# Recognizing a long helical face of YqjK

A helix offers a binding partner a long, narrow surface with few deep pockets. On YqjK, an uncharacterized protein from Escherichia coli, that surface mixes aliphatic and aromatic side chains with charged ones, so a binder has to cover nonpolar groups while accommodating the charges beside them. Here the partner is a 94-residue minibinder with two helices. All structures and outcomes below are computed predictions, not assay measurements.

Target sequence: MSSKVERERRKAQLLSQIQQQRLDLSASRREWLETTGAYDRRWNMLLSLRSWALVGSSVMAIWTIRHPNMLVRWARRGFGVWSAWRLVKTTLKQQQLRG

Starting binder: DPEIERIERERRYLAFWLREIRRMMRVYERLRRGEARAAKRIKRKKKRVLEEGGSHEEYDAIAEEADAAALHYAYHMLEQMKEAEALLPLIDQV

Predicted structure:
């Protein structure tokens, strides 16, 4: 019932738990990146198309005449998504510049 | 014993980050399942209207539902990606 023996056993237990937790964390991080990879590709594709949308505004006006209700509603909701995307991109660049 | 206390603080710190990333995964999977169910529901409604010959009001209602679902899941998915992009660099420091 030595307190030194108990402390050494506690230390070994904690170090073993830490090693397991690091493995679990690394595995979970990898799983997240793999699971969200397809969504990241769609997100990057949206970023590329945003540049084209600014250039092709006249084309969008012509299509709006043909499909006014659907395109107008989609454009308004797409603006909400685009605004959220700008917040994410701005936050990432600010973190990068700070650190 | 200060060494054991330091090791235990590190263990709790790792446990916190492990819980956070697992929570993030659960939220993401819930959103994906909800998005899939909404897409399936909309697909069934479009098929029914196509087979039965729907009115303009029915087509507009389905389009509105699809737009609302797309915006809802896009917003929440972007919030999850924003949280992940803030979280992952912190996990890498651990």
């Amino acid at each position: 019932m030595s307190s030194k023996v108990e402390r050494e056993r506690r230390k070994a237990q904690l170090l073993s738990q830490i090693q397991q937790q690091r493995l679990d964390l690394s595995a979970s991080r990898r799983e997240w990146l793999e699971t969200t990879g397809a969504y990241d590709r769609r997100w990057n594709m949206l970023l590329s198309l945003r540049s084209w949308a600014l250039v092709g505004s006249s084309v969008m006006a012509i299509w709006t005449i043909r499909h006014p209700n659907m395109l107008v509603r989609w454009a308004r909701r797409g603006f909400g998504v685009w605004s959220a995307w700008r917040l994410v991109k701005t936050t990432l660049k600010q973190q990068q510049l700070r650190g | 014993d200060p060494e054991i206390e330091r090791i235990e603080r590190e263990r709790r710190y790792l446990a916190f980050w492990l819980r956070e990333i697992r929570r993030m995964m659960r939220v993401y999977e819930r959103l994906r399942r909800g998005e899939a169910r909404a897409a399936k529901r909309i697909k069934r409604k479009k098929k029914r209207v196509l087979e039965e010959g729907g009115s303009h009001e029915e087509y507009d209602a389905i389009a509105e539902e699809a737009d609302a679902a797309a915006l809802h899941y896009a917003y929440h998915m972007l919030e999850q990606m924003k949280e992940a992009e803030a979280l992952l660099p912190l996990i890498d420091q651990v």

In the starting model, the binder's first helix runs along the target from R7 to T36. Its second helix returns alongside, touching target W43, Y39, W32 and L25. Each trial applies several edits together to the current lead, the best design up to that point.

## The face from target K11 to W32

Trial 1 introduces E10D/D67W/Q80F, and the variant's predicted binding slightly outperforms that of the starting design. On the second helix, binder Q80 only grazes target W32, whereas phenylalanine lies against it. Covering the indole is a plausible source of the gain. On the first helix, the shorter D10 gives up a salt bridge to target R22 and most of its contact with target I18. Binder W67 finds no steady partner in the shifted pose. All three edits carry forward.

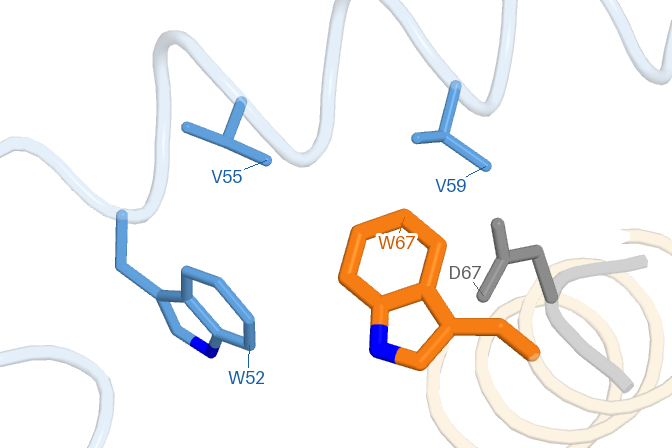
The D67W edit is shown near target W52, V55 and V59, with the old side chain gray, the new one orange and target residues blue. Dashes in these pictures mark polar contacts in a single prediction; the description keeps to bonds found in a majority of the models.

Trial 2 makes I7L/E29R/F80L. With the current lead as the baseline, these edits raise predicted affinity. Binder L7 keeps isoleucine's contacts with target K11, L14 and L15 and also reaches target I18, which binder R11 releases. Farther along the first helix, R29 forms a salt bridge with target E31, where glutamate offered the same charge as the target and only brushed its T35. Binder L80 still covers target W32, so that contact needs no aromatic ring. Both fit and charge pairing may contribute, and this variant becomes the current lead.

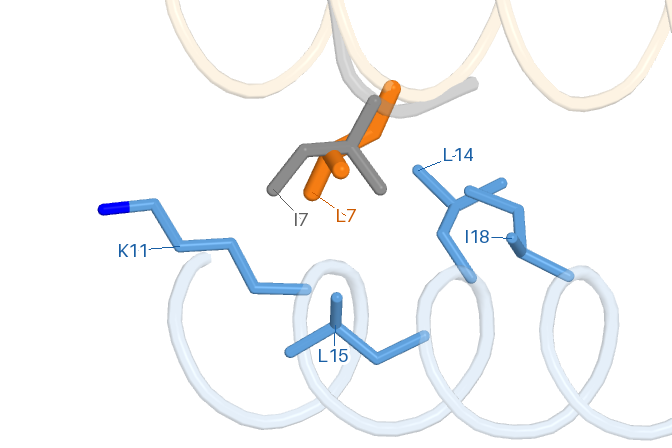
The I7L edit is shown with target K11, L14, L15 and I18.

## The flank of the binder's second helix

For trial 3, M24L/H56E/L78H, the takeaway is that predicted binding holds steady. Binder L24 rests on target W32 as methionine does. On the second helix, H78 keeps leucine's contact with target W43 and adds a hydrogen bond, while previously idle position 56 reaches target H67 and M70. The pose shifts, and binder V94 leaves target L25. The new contacts bring no net advantage, and the edits are set aside.

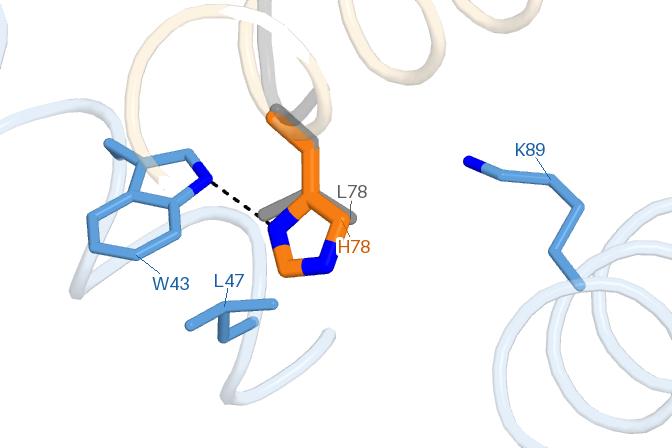
The L78H edit is shown with target W43, L47 and K89.

Under Y59L/D60E/L71A, trial 4, interaction with the target is expected to be essentially unaffected. Two unengaged binder positions find partners in a shifted pose: L59 meets target V59 and W63, and E60 lies against target M70 and W74 while pairing with target R73. In exchange, the small A71 loses leucine's contacts with target A84 and V88, and binder L78 leaves target W43. Gains and losses may cancel, and the current lead stays.

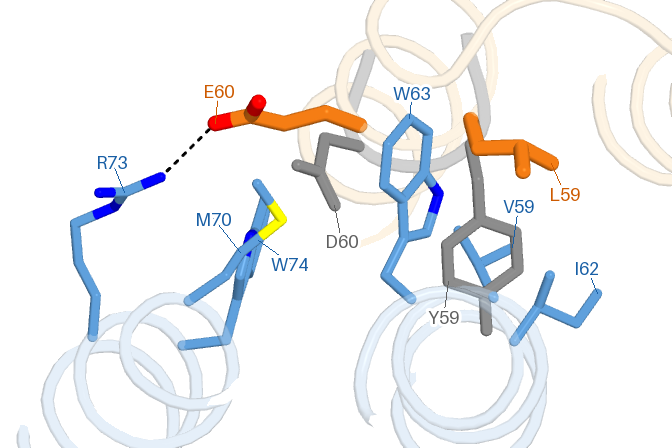
The D60E and Y59L edits are shown with target V59, W63, M70, R73 and W74.

In trial 5, the W67V/L71A/I91V variant, modelled recognition of the target is about the same. Binder W67, which in the current lead lies on target V81 and W85, gives way to a valine touching target W52 and W74. Position 71 moves from target A84 and V88 to V81, and binder V91 retains isoleucine's contact with target L25. Such easy changes of partner suggest that the target's later stretch has no well-defined seat on the binder. These edits are not kept.

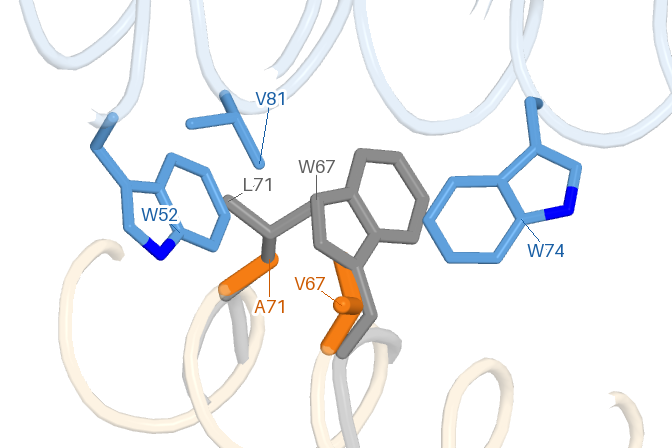
The W67V and L71A edits are shown with target W52, W74 and V81.

## Along the binder's first helix

Trial 6 brings L18R/Y28F/R32V/A70F, and the variant underperforms the current lead in predicted binding. Binder L18 spans target D24 and L25, but arginine touches only D24. Binder F28 and V32 retain their predecessors' partners, including target Y39, and F70 gains a contact with target R50. Lost nonpolar contact at position 18 is one possible cause. The shifted pose also brings binder R11 near the like-charged target R10 and breaks the bridge between binder D1 and target R7. The edits are dropped.

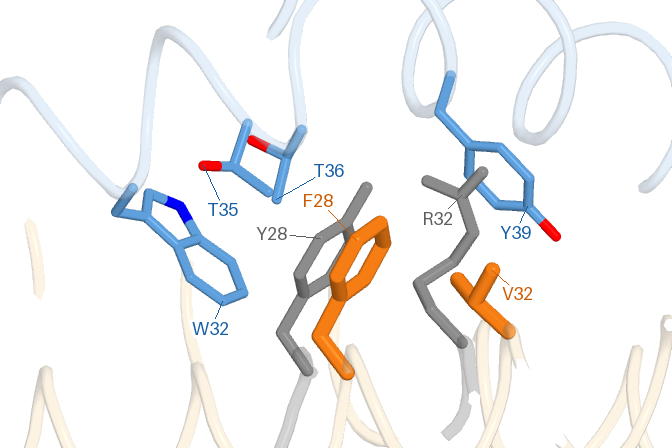
The Y28F and R32V edits are shown with target W32, T35, T36 and Y39.

Trial 7 makes L14I/L18R/R22E/M77F, which lowers predicted affinity relative to the current lead. This time binder R18 touches target L25 and forms a salt bridge with target D24, so lost contact alone cannot be the objection to arginine. A charged group may simply suit this sheltered position less than leucine does, although no trial isolates the edit. Binder I14 trades target I18 for L25, E22 loses a faint contact with target D24, and F77 stays on target Y39. Binder R11 again approaches target R10, and the current lead stands.

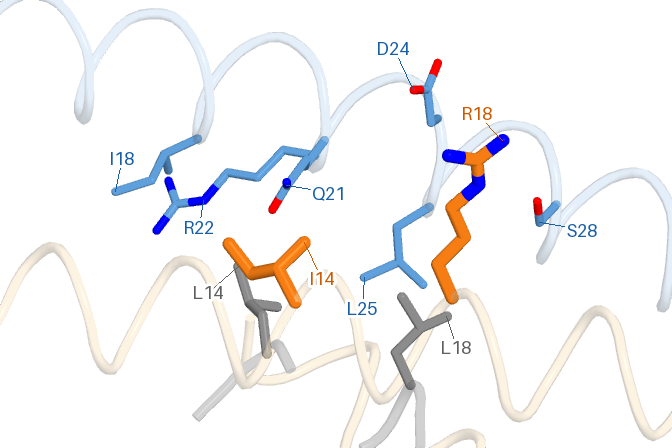
The L14I and L18R edits are shown with target I18, Q21, R22, D24 and L25.

The takeaway for trial 8, I4Q/W67M/L78M, is that predicted binding deteriorates. Binder I4 lies against target R7, R10 and K11, whereas glutamine only skims them. Arginine and lysine carry their charges on hydrocarbon stems, which plausibly favor a nonpolar neighbor here. Binder M67 moves to target W74 and M78 stays on target W43. The pose also shifts, loosening the binder's tail from target L25 and R29, so the loss cannot be assigned to position 4 alone. None of the edits is retained.

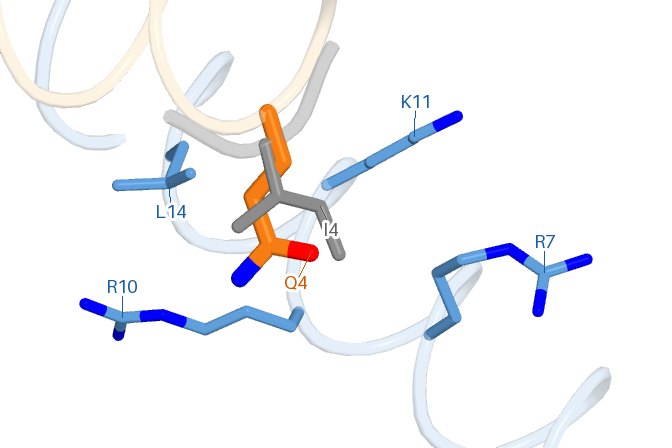
The I4Q edit is shown with target R7, R10, K11 and L14.

## The margins at target L25, Y39 and W43

Under W17L/D60E/W67V/L78H, trial 9, interaction with the target is predicted to be favored. Binder L17 covers target L25 with less bulk than tryptophan. In the shifted pose, binder I21 reaches target W32 and binder I91 reaches target R29. Meanwhile V67 gives up target V81 and W85, position 60 remains unengaged, and H78 only grazes target W43 and L47. The edited residues gain no firm contact, so they do not readily explain the result; closer seating at the center of the site is one inference. This variant becomes the current lead.

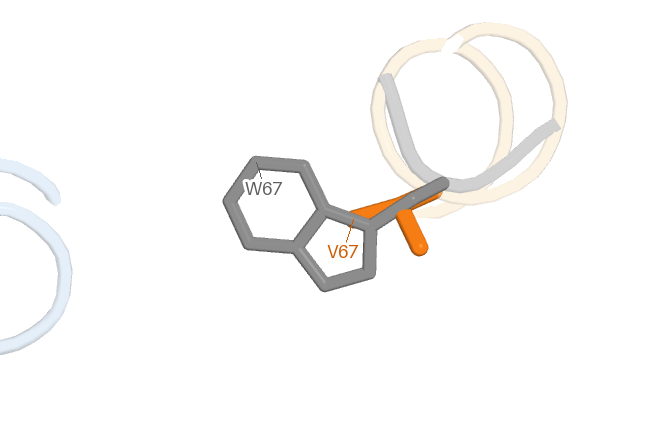
The W67V edit is shown, with no target residue close enough to be drawn.

In trial 10, the D10V/R32M/Y75N variant, predicted recognition is intact but no stronger. Binder V10 rests on target I18, which aspartate hardly reaches. Binder M32 keeps arginine's contact with target Y39 while removing a positive charge near target R42. Against these apparent benefits, N75 loses tyrosine's contact with target L92, and binder E3 loses its salt bridge to target K11. The current lead is unchanged.

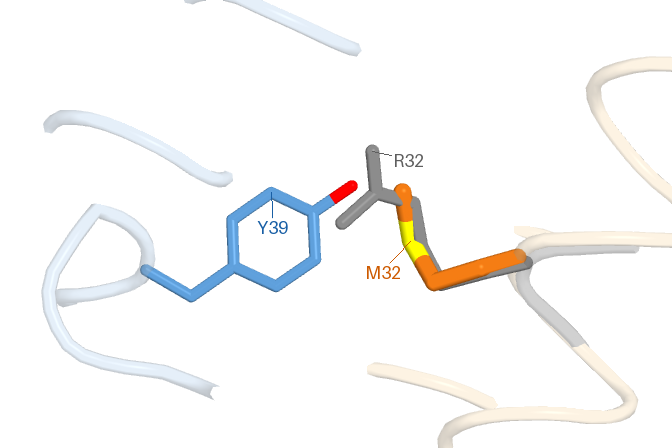
The R32M edit is shown with target Y39.

Trial 11 introduces M24Q/A74P/M77F, and computed binding parallels that of the current lead. Binder Q24 still lies on target W32. Proline, which tends to disturb helices, accompanies a move of position 74 from target W43 to S48 and S51. Binder F77 leaves methionine's partners, target Y39 and W43, and only brushes target N44. New contacts with target I62 and I65 may compensate. The edits are not carried forward.

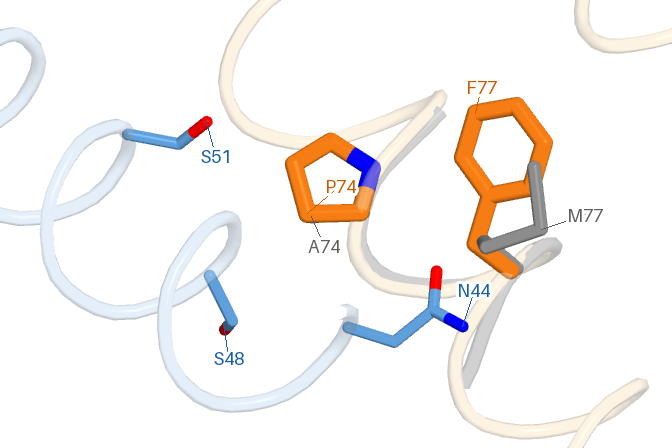
The A74P and M77F edits are shown with target N44, S48 and S51.

Trial 12, R32V/R44K/M77F, keeps predicted affinity at the current lead's baseline. Binder V32 sheds both the repulsion from target R42 and the contact with target Y39, possibly an even trade. Binder F77 holds target Y39 but not W43, and binder position 44 makes no steady contact before or after. New salt bridges to target R42 and R66 bring no net gain, so the current lead remains.

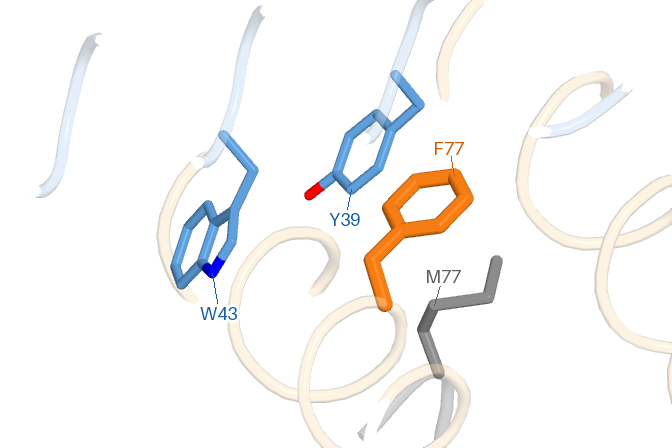
The M77F edit is shown with target Y39 and W43.

For trial 13, D10V/R22N/R32F, the modelled result is that binding holds steady. Binder V10 again settles on target I18, and position 22 is marginal as either arginine or asparagine. Binder F32 finds no steady partner, and binder Y28 also leaves target Y39. That aromatic residue apparently need not be covered from these positions. The edits are set aside.

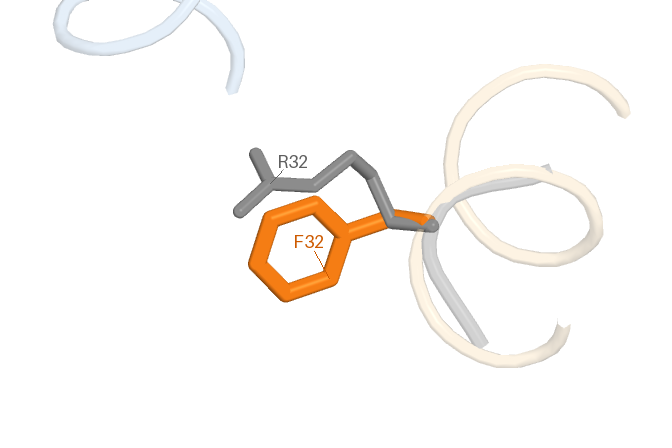
The R32F edit is shown, with no target residue near enough to be drawn.

## The central stretch from target I18 to T36

Under I21L/E35D/H56D, trial 14, the interaction is expected to be largely unaffected. Binder L21 touches target S28, R29 and W32 just as isoleucine does, suggesting that either shape fits. In a shifted pose, binder D35 pairs with target R50 and binder D56 with target R66 and R73, where their predecessors made little or no contact. Exposed salt bridges often yield little because water already solvates both charges, and binder M77 also loses target Y39. The current lead stays.

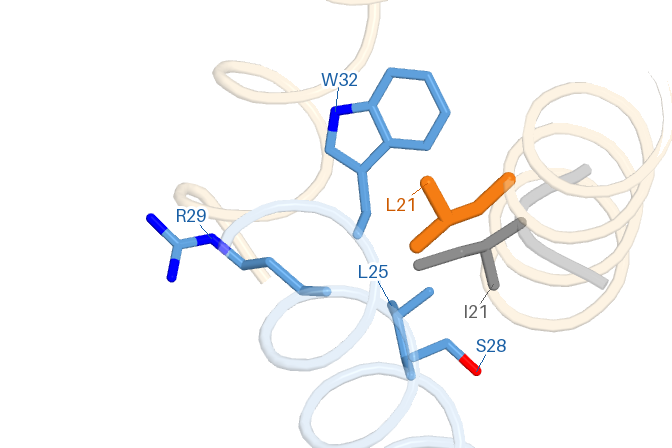
The I21L edit is shown with target L25, S28, R29 and W32.

In trial 15, the L14I/Y75F/M77F variant, predicted recognition is about the same. Binder L14 spans target I18, Q21 and R22, while isoleucine keeps only Q21. Position 75 moves from target L92 to W85, and F77 keeps target Y39 alone. Binder R11 nears target R10 without a net penalty, so that repulsion is an incomplete explanation of earlier losses. Tolerance of L14I and M77F here also points toward L18R or R22E in trial 7, though the background differs. The edits are not kept.

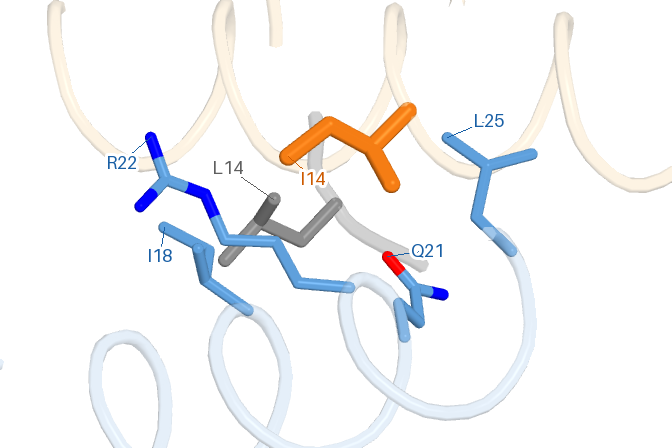
The L14I edit is shown with target I18, Q21, R22 and L25.

Trial 16 makes L14N/I21L/R32V/E35D, and predicted binding parallels that of the current lead. Binder N14 touches target Q21 and L25, giving up I18 and R22. Binder L21 keeps isoleucine's partners, and V32 stays on target Y39. Binder D35, at a formerly marginal position, hydrogen-bonds to target Y39 and W43 and pairs with target R41. These polar contacts may offset lost packing, including that of binder L17 on target L25. The current lead is retained.

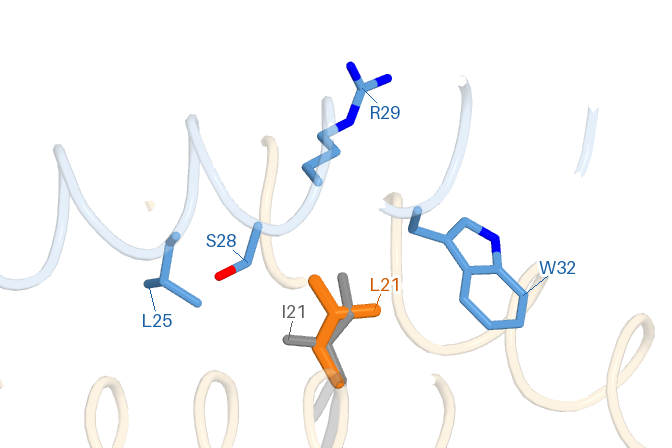
The I21L edit is shown in this variant beside target L25, S28, R29 and W32.

Trial 17, R11Q/Y28H/R29Y/L88V, leaves predicted affinity level with the current lead. Binder Q11 exchanges contact with target Q17 for a backbone hydrogen bond with target Q21. The smaller H28 keeps target W32 but loses T35, T36 and Y39. Binder Y29 replaces the salt bridge to target E31 with a hydrogen bond and touches target T35, while V88 moves from target W32 to R29. A new bridge from binder R22 to target D24 may help, but the contacts do not fully explain the tolerance. The edits are not adopted.

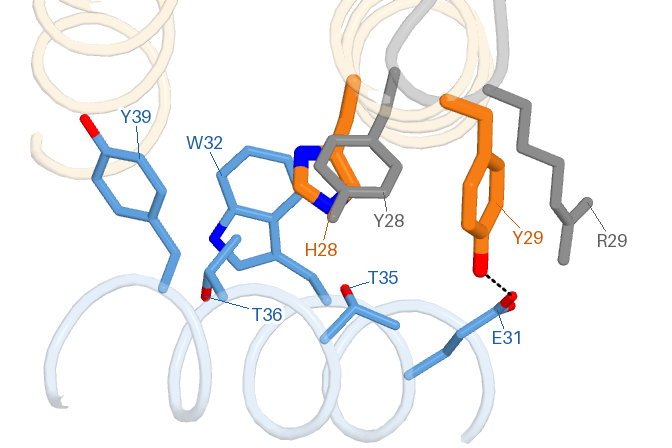
The Y28H and R29Y edits are shown with target E31, W32, T35, T36 and Y39.

## The assembled interface

The highest-ranked design is the trial 9 variant, which differs from the start by I7L/E10D/W17L/E29R/D60E/D67V/L78H/Q80L. Its predicted binding is far better than the starting design's, and its interface is modelled with moderate confidence.

Final binder: DPEIERLERDRRYLAFLLREIRRMMRVYRRLRRGEARAAKRIKRKKKRVLEEGGSHEEYEAIAEEAVAAALHYAYHMHELMKEAEALLPLIDQV

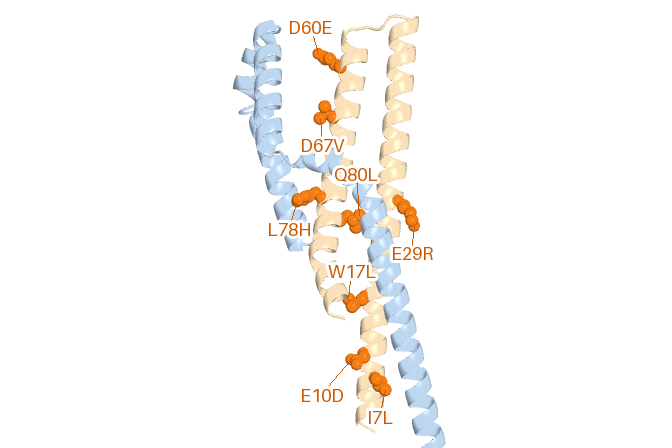
The whole final complex is shown with the target pale blue, the binder pale orange and the side chains that differ from the start as orange spheres.

## What YqjK wants from a binder

The predictions favor a long nonpolar stripe. Aliphatic residues at binder positions 4 and 7 cover the target from R7 to I18, and those at 14, 17, 18, 21 and 91 continue past target L25 and R29. Binder positions 21, 24, 25, 28, 80, 81, 84 and 88 surround target W32, with a hydrophobic side chain apparently preferred to glutamine at 80. Because edits always come in groups, these individual preferences are inferences, and positions 14, 24 and 28 accept more polar residues in some combinations.

Along the edges, the favored design offers complementary charges: binder E3, E8 and D92 meet target K11, R10 and R29, respectively, and binder R29 meets target E31.

The predictions disfavor variants with glutamine at binder position 4 or arginine at 18, even when that arginine forms a salt bridge. They show little reward for extra contacts with the target beyond W43, where partners change from pose to pose, and they favor keeping the stripe from target R7 to Y39 closely fitted.